# Reading a nanobody interface on an ACB domain

A tryptophan, with its broad double ring, sits in a loop beside the helices that make up much of this binding site. The target is a eukaryotic ACB domain-containing protein, and the binder is a nanobody of 119 residues.

Target sequence: MPKTFEEAAAAIKDWNPTNQPSNDDKLTIYALYKQATVGDNNTPRPGMFDLTGKAKHDAWTAKKGLSQEDAKAAYVAEVERQMSVYQ

Starting nanobody: QVQLVESGGGLVQAGGSLRLSCAASGSISNVFINGWYRQAPGKQRELVAAITVDGNTAYADSVKGRFTISRDNAKNTVYLQMNSLKPGDTAVYYCNLELFYHYRFTDYWGQGTQVTVSS

Co-folded model of the target and the binder:
């Protein structure tokens, strides 16, 4: 039975794999969650000295145009994919 | 829950070397990035160097070729080897660790260690 968006978000909270996800995969989960819950990123890009803030901003911005419904579905699929790949 | 302890700072003559260490303790998982920032009096804190758990690195242009960042993943410790030091490198150096947990990023900062480069 496929997870709902809420079930996937709850599942990832307690998920602690020995083989940690890549930074790209961390950013993908973050970006899909933001697109699903907030929608398009309309915030200003962080200042140049904030390297990790820029990466998070850019990852979320790359999801622009994806509807919140489609972002929820993509988030569920991505959580399931990452839980399958990382143990 | 996470504590960062910097060491290795001090006074050094121009052209000299220092090695900074930052040990992280507590519940460390899902490391996103670990790095060093510095702040000179009256200036904004700036990135010096950063490293991912996969070993990818980034450096400020002002330190490329002189500074090397490395990480011991088993010890959760990041290092900054600082060679060919210049008076302009004088600053408080701060360790930063960013974790990804529960679809959220959390930053931890050390208290800072002073580096002073005399001419």
């Amino acid at each position: 039975m496929p997870k709902t968006f809420e079930e996937a978000a709850a599942a990832i909270k307690d998920w602690n794999p020995t083989n940690q996800p890549s930074n790209d995969d961390k950013l993908t989960i973050y970006a899909l969650y933001k697109q699903a819950t907030v929608g398009d990123n309309n915030t200003p890009r962080p200042g140049m000295f904030d390297l990790t803030g820029k990466a998070k901003h850019d990852a979320w911005t790359a999801k622009k145009g994806l509807s919140q419904e489609d972002a929820k579905a993509a988030y569920v699929a991505e959580v399931e994919r990452q839980m399958s790949v990382y143990q | 829950q996470v504590q960062l302890v910097e060491s290795g700072g001090g006074l050094v003559q121009a052209g000299g070397s220092l090695r900074l260490s930052c040990a992280a303790s507590g519940s460390i998982s899902n490391v996103f990035i670990n790095g060093w920032y510095r702040q000179a009096p009256g200036k904004q804190r700036e990135l010096v160097a950063a490293i991912t758990v996969d070993g990818n690195t980034a450096y400020a242009d002002s330190v490329k070729g002189r500074f090397t960042i490395s990480r011991d993943n088993a010890k959760n410790t990041v290092y900054l080897q600082m060679n060919s030091l210049k008076p302009g490198d004088t600053a408080v150096y701060y360790c930063n660790l960013e974790l990804f947990y529960h679809y959220r990023f959390t930053d931890y900062w050390g208290q800072g260690t002073q580096v002073t480069v005399s001419s």

The structures here are models, and every effect on binding comes from calculation rather than experiment. Residues are numbered sequentially along each chain, not by an antibody scheme. Each candidate makes one or more swaps in the reference, the best nanobody so far, and is compared with it.

## CDR3 and CDR1 along the target's helices

What does F100Q do in CDR3? It brings a predicted loss. The binder's Phe100 rests against target Lys26 and Ile29, whereas the glutamine candidate cannot be placed reliably. A polar amide is probably a poor partner for isoleucine and the hydrocarbon stem of lysine.

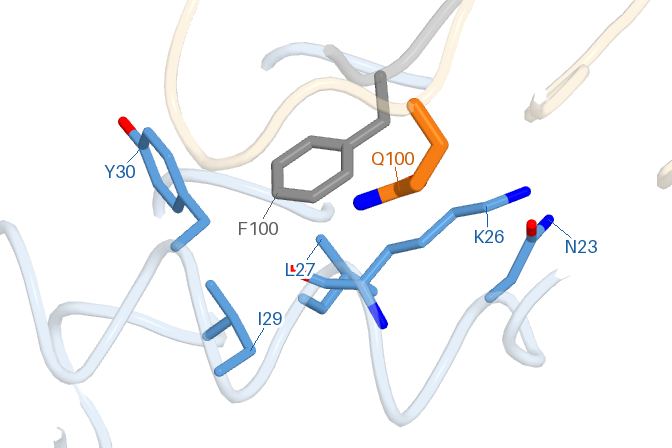
F100Q laid onto the earlier pose near target Lys26 and Ile29, with the old side chain gray, the new one orange and target residues blue. In every panel, a dashed line is a polar contact in that particular model; the description keeps to bonds found in a majority of the models.

How does N30K + F105S fare? The pair is computed to be unfavorable. In the reference, the backbone of binder Asn30 hydrogen-bonds to target Gln20, and binder Phe105 lies against target Leu27, Tyr30 and Lys56. Serine could cover little of that surface, but the new pose is uncertain and either swap may be responsible.

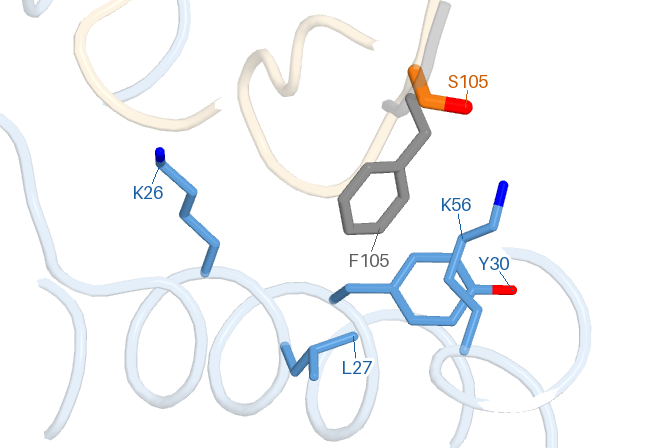
F105S laid onto the earlier pose, with target Lys26, Leu27, Tyr30 and Lys56.

And N30S, in CDR1? This is a predicted gain, and it becomes the reference. Where the binder's asparagine reaches target Gln20 through its backbone, serine bonds through its side chain. A short hydroxyl group seems well suited to this polar loop.

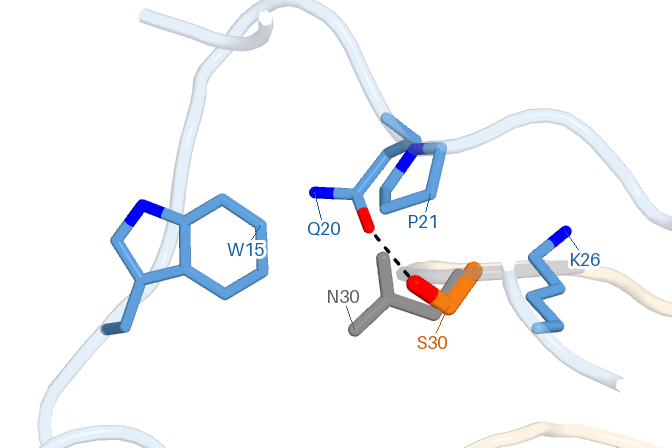
N30S beside target Trp15, Gln20, Pro21 and Lys26.

What follows from Y101P + H102N? A large predicted loss. Binder Tyr101 has no steady partner and His102 touches target Lys13; after the swaps, no dependable pose emerges. Proline restricts the backbone and might distort CDR3, though it is not tested alone.

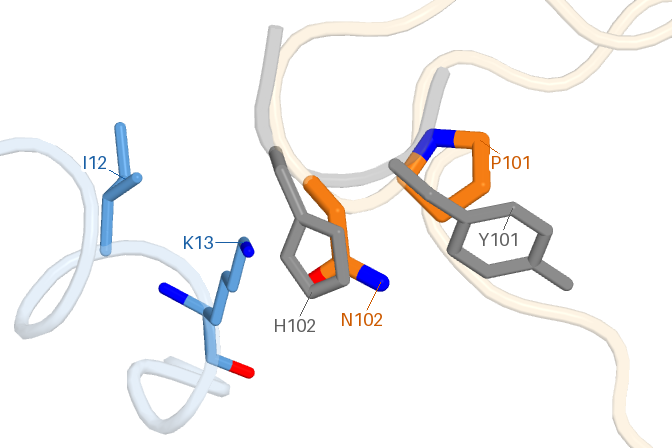
Y101P + H102N laid onto the earlier pose near target Ile12 and Lys13.

Where does F32D + E98L lead? It is computed to be strongly unfavorable, with no settled pose. In the reference, binder Phe32 covers target Asn23, Leu27 and Thr52, while binder Glu98 hydrogen-bonds to that threonine and forms a salt bridge with target Lys56. Putting a charge on the partly greasy patch under the ring could be costly, but both positions change at once.

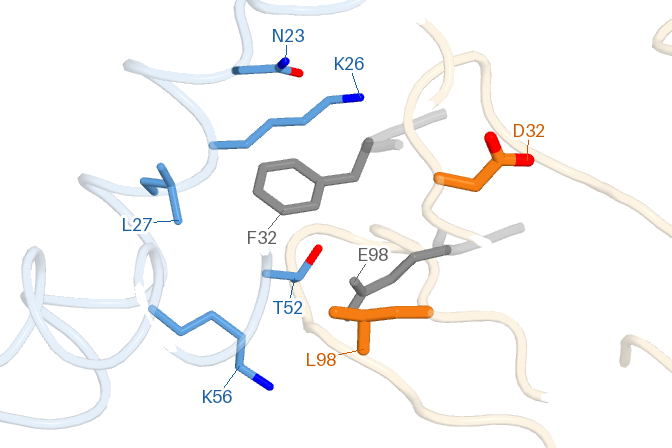
F32D + E98L with target Asn23, Leu27, Thr52 and Lys56.

What about E98Y + H102Q, both in CDR3? Again the predicted loss is large and the placement unresolved. Tyrosine cannot reproduce the salt bridge to target Lys56 and needs more room than glutamate, while glutamine replaces the ring that touches target Lys13. Their separate effects are unknown.

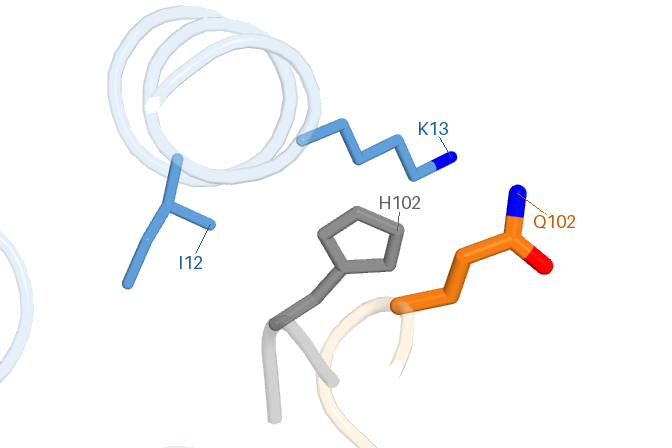
H102Q laid onto the earlier pose beside target Ile12 and Lys13.

## The rim, CDR2 and the neighboring loops

How does the interface respond to S29L + D54Q? With a large predicted loss. Binder Ser29, in CDR1, only grazes target Asn16 and Gln20, and binder Asp54, in CDR2, just reaches target Asn23. The candidate has no trustworthy pose, and such light contacts do not explain why.

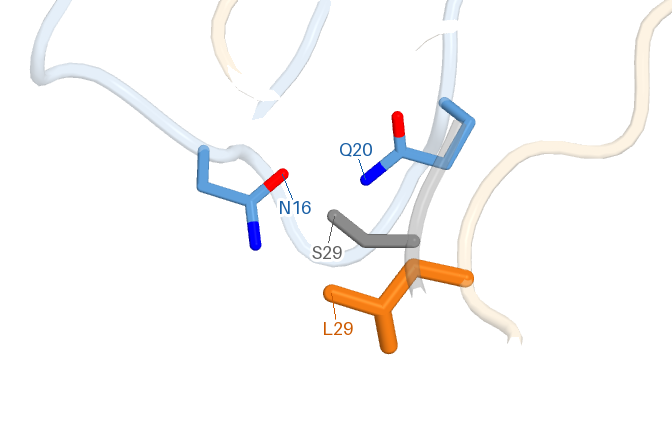
S29L near target Asn16 and Gln20.

What happens with T52I + Y103F? This too is computed to be strongly unfavorable. The binder's Thr52 skims target Asn23, and its Tyr103 leans on target Tyr33. Each swap removes a hydroxyl, which may matter for solvation or loop shape, but the model leaves the new arrangement undetermined.

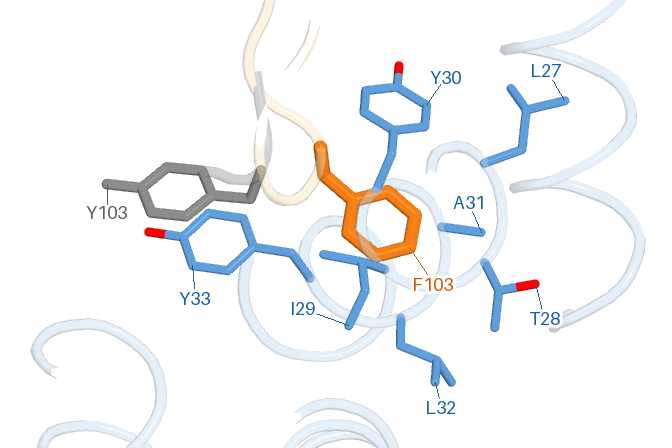
Y103F laid onto the earlier pose, with target Ile29, Tyr30 and Tyr33.

What comes of I33A + H102N? A predicted gain, so both swaps enter the reference. Binder Ile33 presses on target Leu51 and Thr52; alanine keeps only a faint touch on the threonine, and binder Ala58 now meets the leucine. Binder Asn102 retains histidine's contact with target Lys13. Trimming the isoleucine may let CDR2 settle closer, although neither swap is isolated. Since H102N is tolerated here, proline becomes the likelier cause of the earlier loss with Y101P.

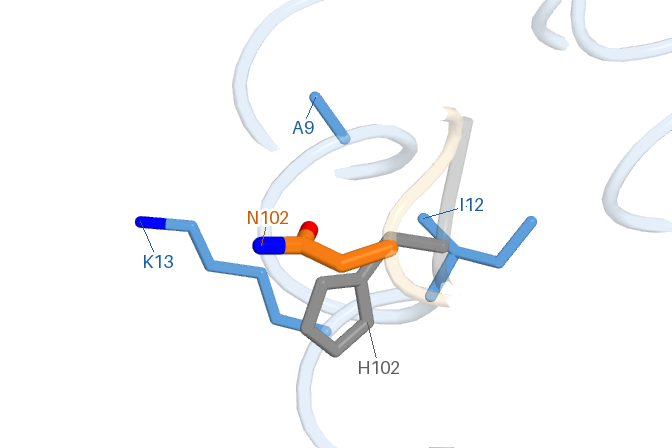
H102N with target Ala9, Ile12 and Lys13.

What is the effect of F32M in CDR1? The predicted loss is large. Methionine touches the same target residues as phenylalanine, Asn23, Leu27 and Thr52, but the backbone hydrogen bond to Asn23 disappears. A rigid ring may fill this space and brace the loop better than a flexible chain.

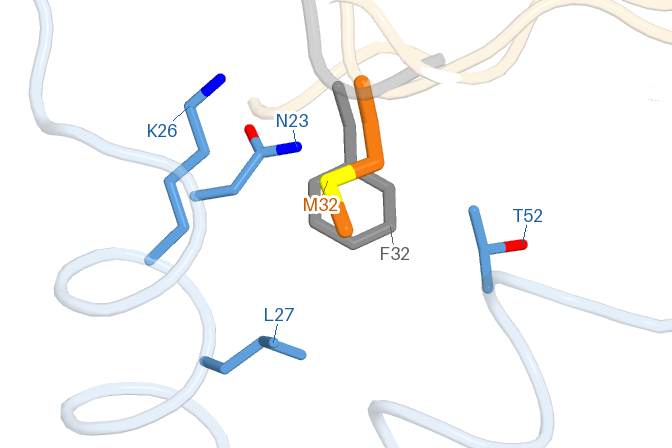
F32M against target Asn23, Lys26, Leu27 and Thr52.

How about N56D in CDR2? Predicted binding is essentially unchanged, and the reference stays. Both side chains merely brush target Leu51, so the added charge probably remains in solvent.

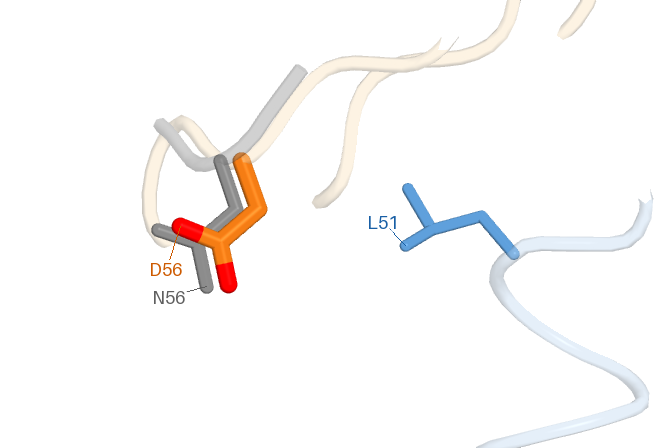
N56D beside target Leu51.

And D54E, in the same loop? It is computed to be neutral and is not kept. Aspartate hardly reaches target Asn23, while the longer glutamate lies along target Ser22 and Asn23 and hydrogen-bonds to the latter's backbone. Extra contacts need not help, perhaps because ordering a flexible, charged side chain has its own cost.

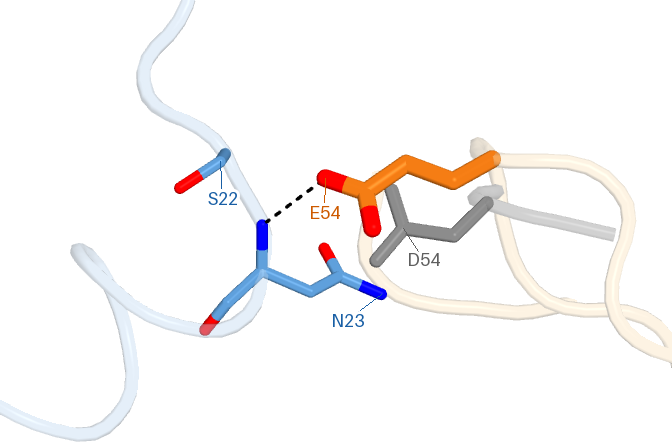
D54E with target Ser22 and Asn23.

## Around target Leu51, Thr52 and Lys56

What does A58V + E98I bring? A large predicted gain, and the pair is carried forward. Binder Ile98 sits against target Thr52, giving up glutamate's hydrogen bond there and its salt bridge to target Lys56. Binder Val58 lightly touches target Met48, Leu51 and Lys54, where alanine rested on Leu51.

The pose also shifts. Binder Ser30 moves its hydrogen bond from target Gln20 to Lys26, and the backbone of binder Val31 switches from target Lys26 to Asn23. Binder Phe32 loses its backbone bond to Asn23 and gains contact with target Leu51. Nonpolar packing may suit this region better than a partly buried charge, but the credit belongs to the pair. The earlier losses with leucine and tyrosine at binder position 98 involved other swaps, so they never established a need for the salt bridge.

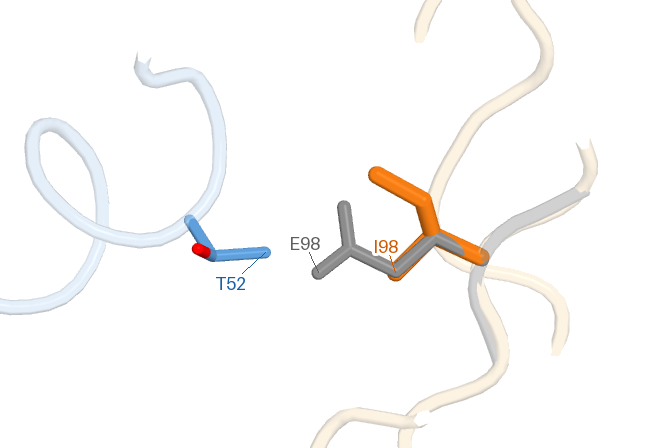
E98I at target Thr52, with the old binder laid onto the new pose.

How does F105T fare in CDR3? It is computed to be unfavorable. Binder Phe105 now covers target Thr52 and Lys56, and threonine trades that packing for a hydrogen bond to the lysine. The pose shifts, with CDR1 returning toward its earlier bonding pattern and binder Phe32 leaving target Leu51. The ring probably helps hold the reference's orientation.

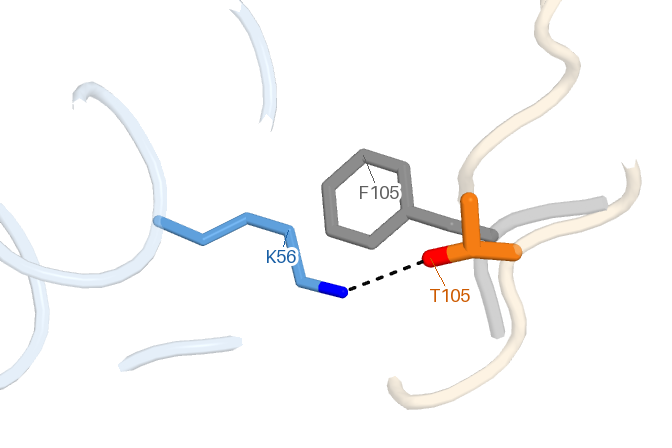
F105T at target Lys56, with the old binder laid onto the new pose.

## The Lys26 helix and the CDR2 flank

What does F100L change? Predicted binding stays about level, so phenylalanine remains. Leucine keeps the packing against target Asn23, Lys26 and Leu27 and the backbone bond to Lys26, while binder Val58 picks up target Phe49. Aromaticity appears unnecessary at binder position 100.

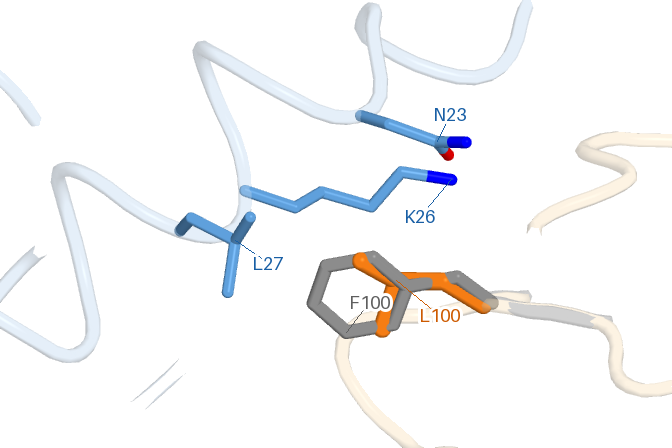
F100L against target Asn23, Lys26 and Leu27.

What happens with S30F + F100M? The result is a large predicted loss. Binder Phe30 lies against target Gln20 but cannot make serine's bond to target Lys26. Binder Met100 preserves phenylalanine's contacts, and binder Tyr101 gains a bond to target Asn16. The bulky ring in place of serine is the more obvious suspect, though methionine may contribute.

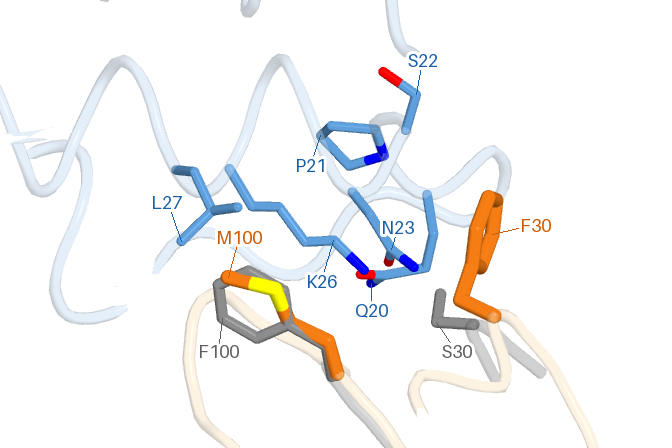
S30F + F100M with target Gln20, Asn23, Lys26 and Leu27.

Where does A50S + F100N land? It is computed to be unfavorable. Binder Ser50 touches target Leu51 as alanine does. Binder Asn100 keeps its packing and backbone bond with target Lys26 but loses target Asn23 and Leu27. New contacts elsewhere, including a bond from binder Tyr37 to the backbone of target Phe49, do not compensate. As with F100Q, an amide seems a poor fit, although A50S may share the cost.

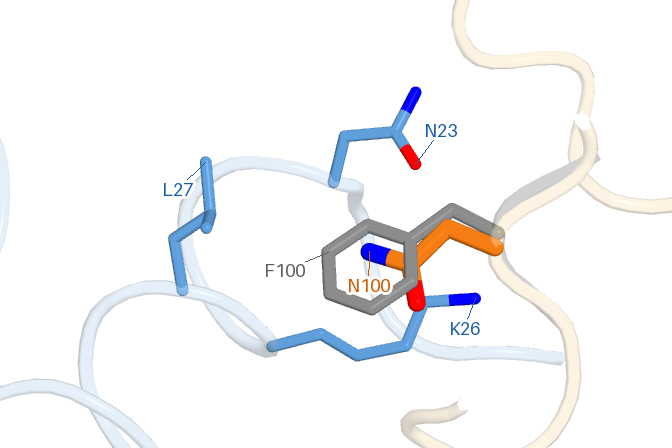
F100N beside target Asn23, Lys26 and Leu27.

What about V58Y in CDR2? It is computed to make no real difference and is not adopted. Tyrosine replaces valine's glancing contacts with firmer packing on target Leu51, but binder Ala50 loses its own contact with that leucine. The two changes may cancel.

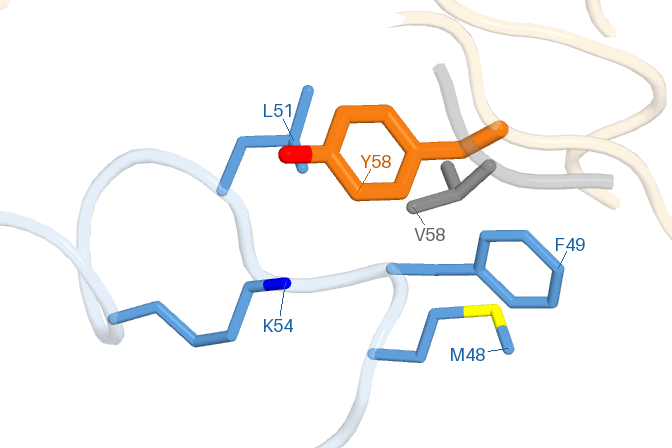
V58Y with target Met48, Phe49, Leu51 and Lys54.

## What this target wants

The best design carries N30S + I33A + A58V + E98I + H102N. It shows a large predicted gain over the start, and its interface is modelled with confidence.

Final nanobody: QVQLVESGGGLVQAGGSLRLSCAASGSISSVFANGWYRQAPGKQRELVAAITVDGNTVYADSVKGRFTISRDNAKNTVYLQMNSLKPGDTAVYYCNLILFYNYRFTDYWGQGTQVTVSS

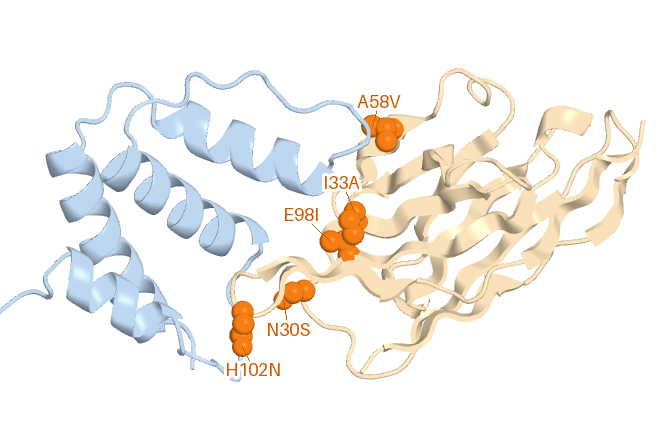
The final complex, with the target pale blue, the binder pale orange and side chains that differ from the start as orange spheres.

The predictions favor nonpolar cover for the target's helical surface. Binder Phe32 lies on target Leu51, Thr52 and Ala55, binder Ile98 on Thr52, and binder Phe105 on Thr52 and Lys56. Binder Leu47 and Ala50 extend this cover to target Phe49 and Leu51. Against target Asn23, Lys26 and Leu27, binder position 100 does equally well with phenylalanine or leucine.

Toward the target's tryptophan loop, the favored design mixes rings with small polar groups. Binder Tyr103 meets target Ile12, Trp15, Lys26 and Ile29 and hydrogen-bonds to Gln82. Binder Asn102 bonds to target Asn16 and Gln20, and binder Ser30 to target Lys26.

On the binder, the predictions argue against replacing the rings at 32 and 105 or putting an amide at 100. Paired swaps also cast doubt on a large side chain at 30 and proline at 101. The changes tried at binder positions 54, 56 and 58 on their own make little difference, so an added contact at the rim is not enough reason to expect tighter binding.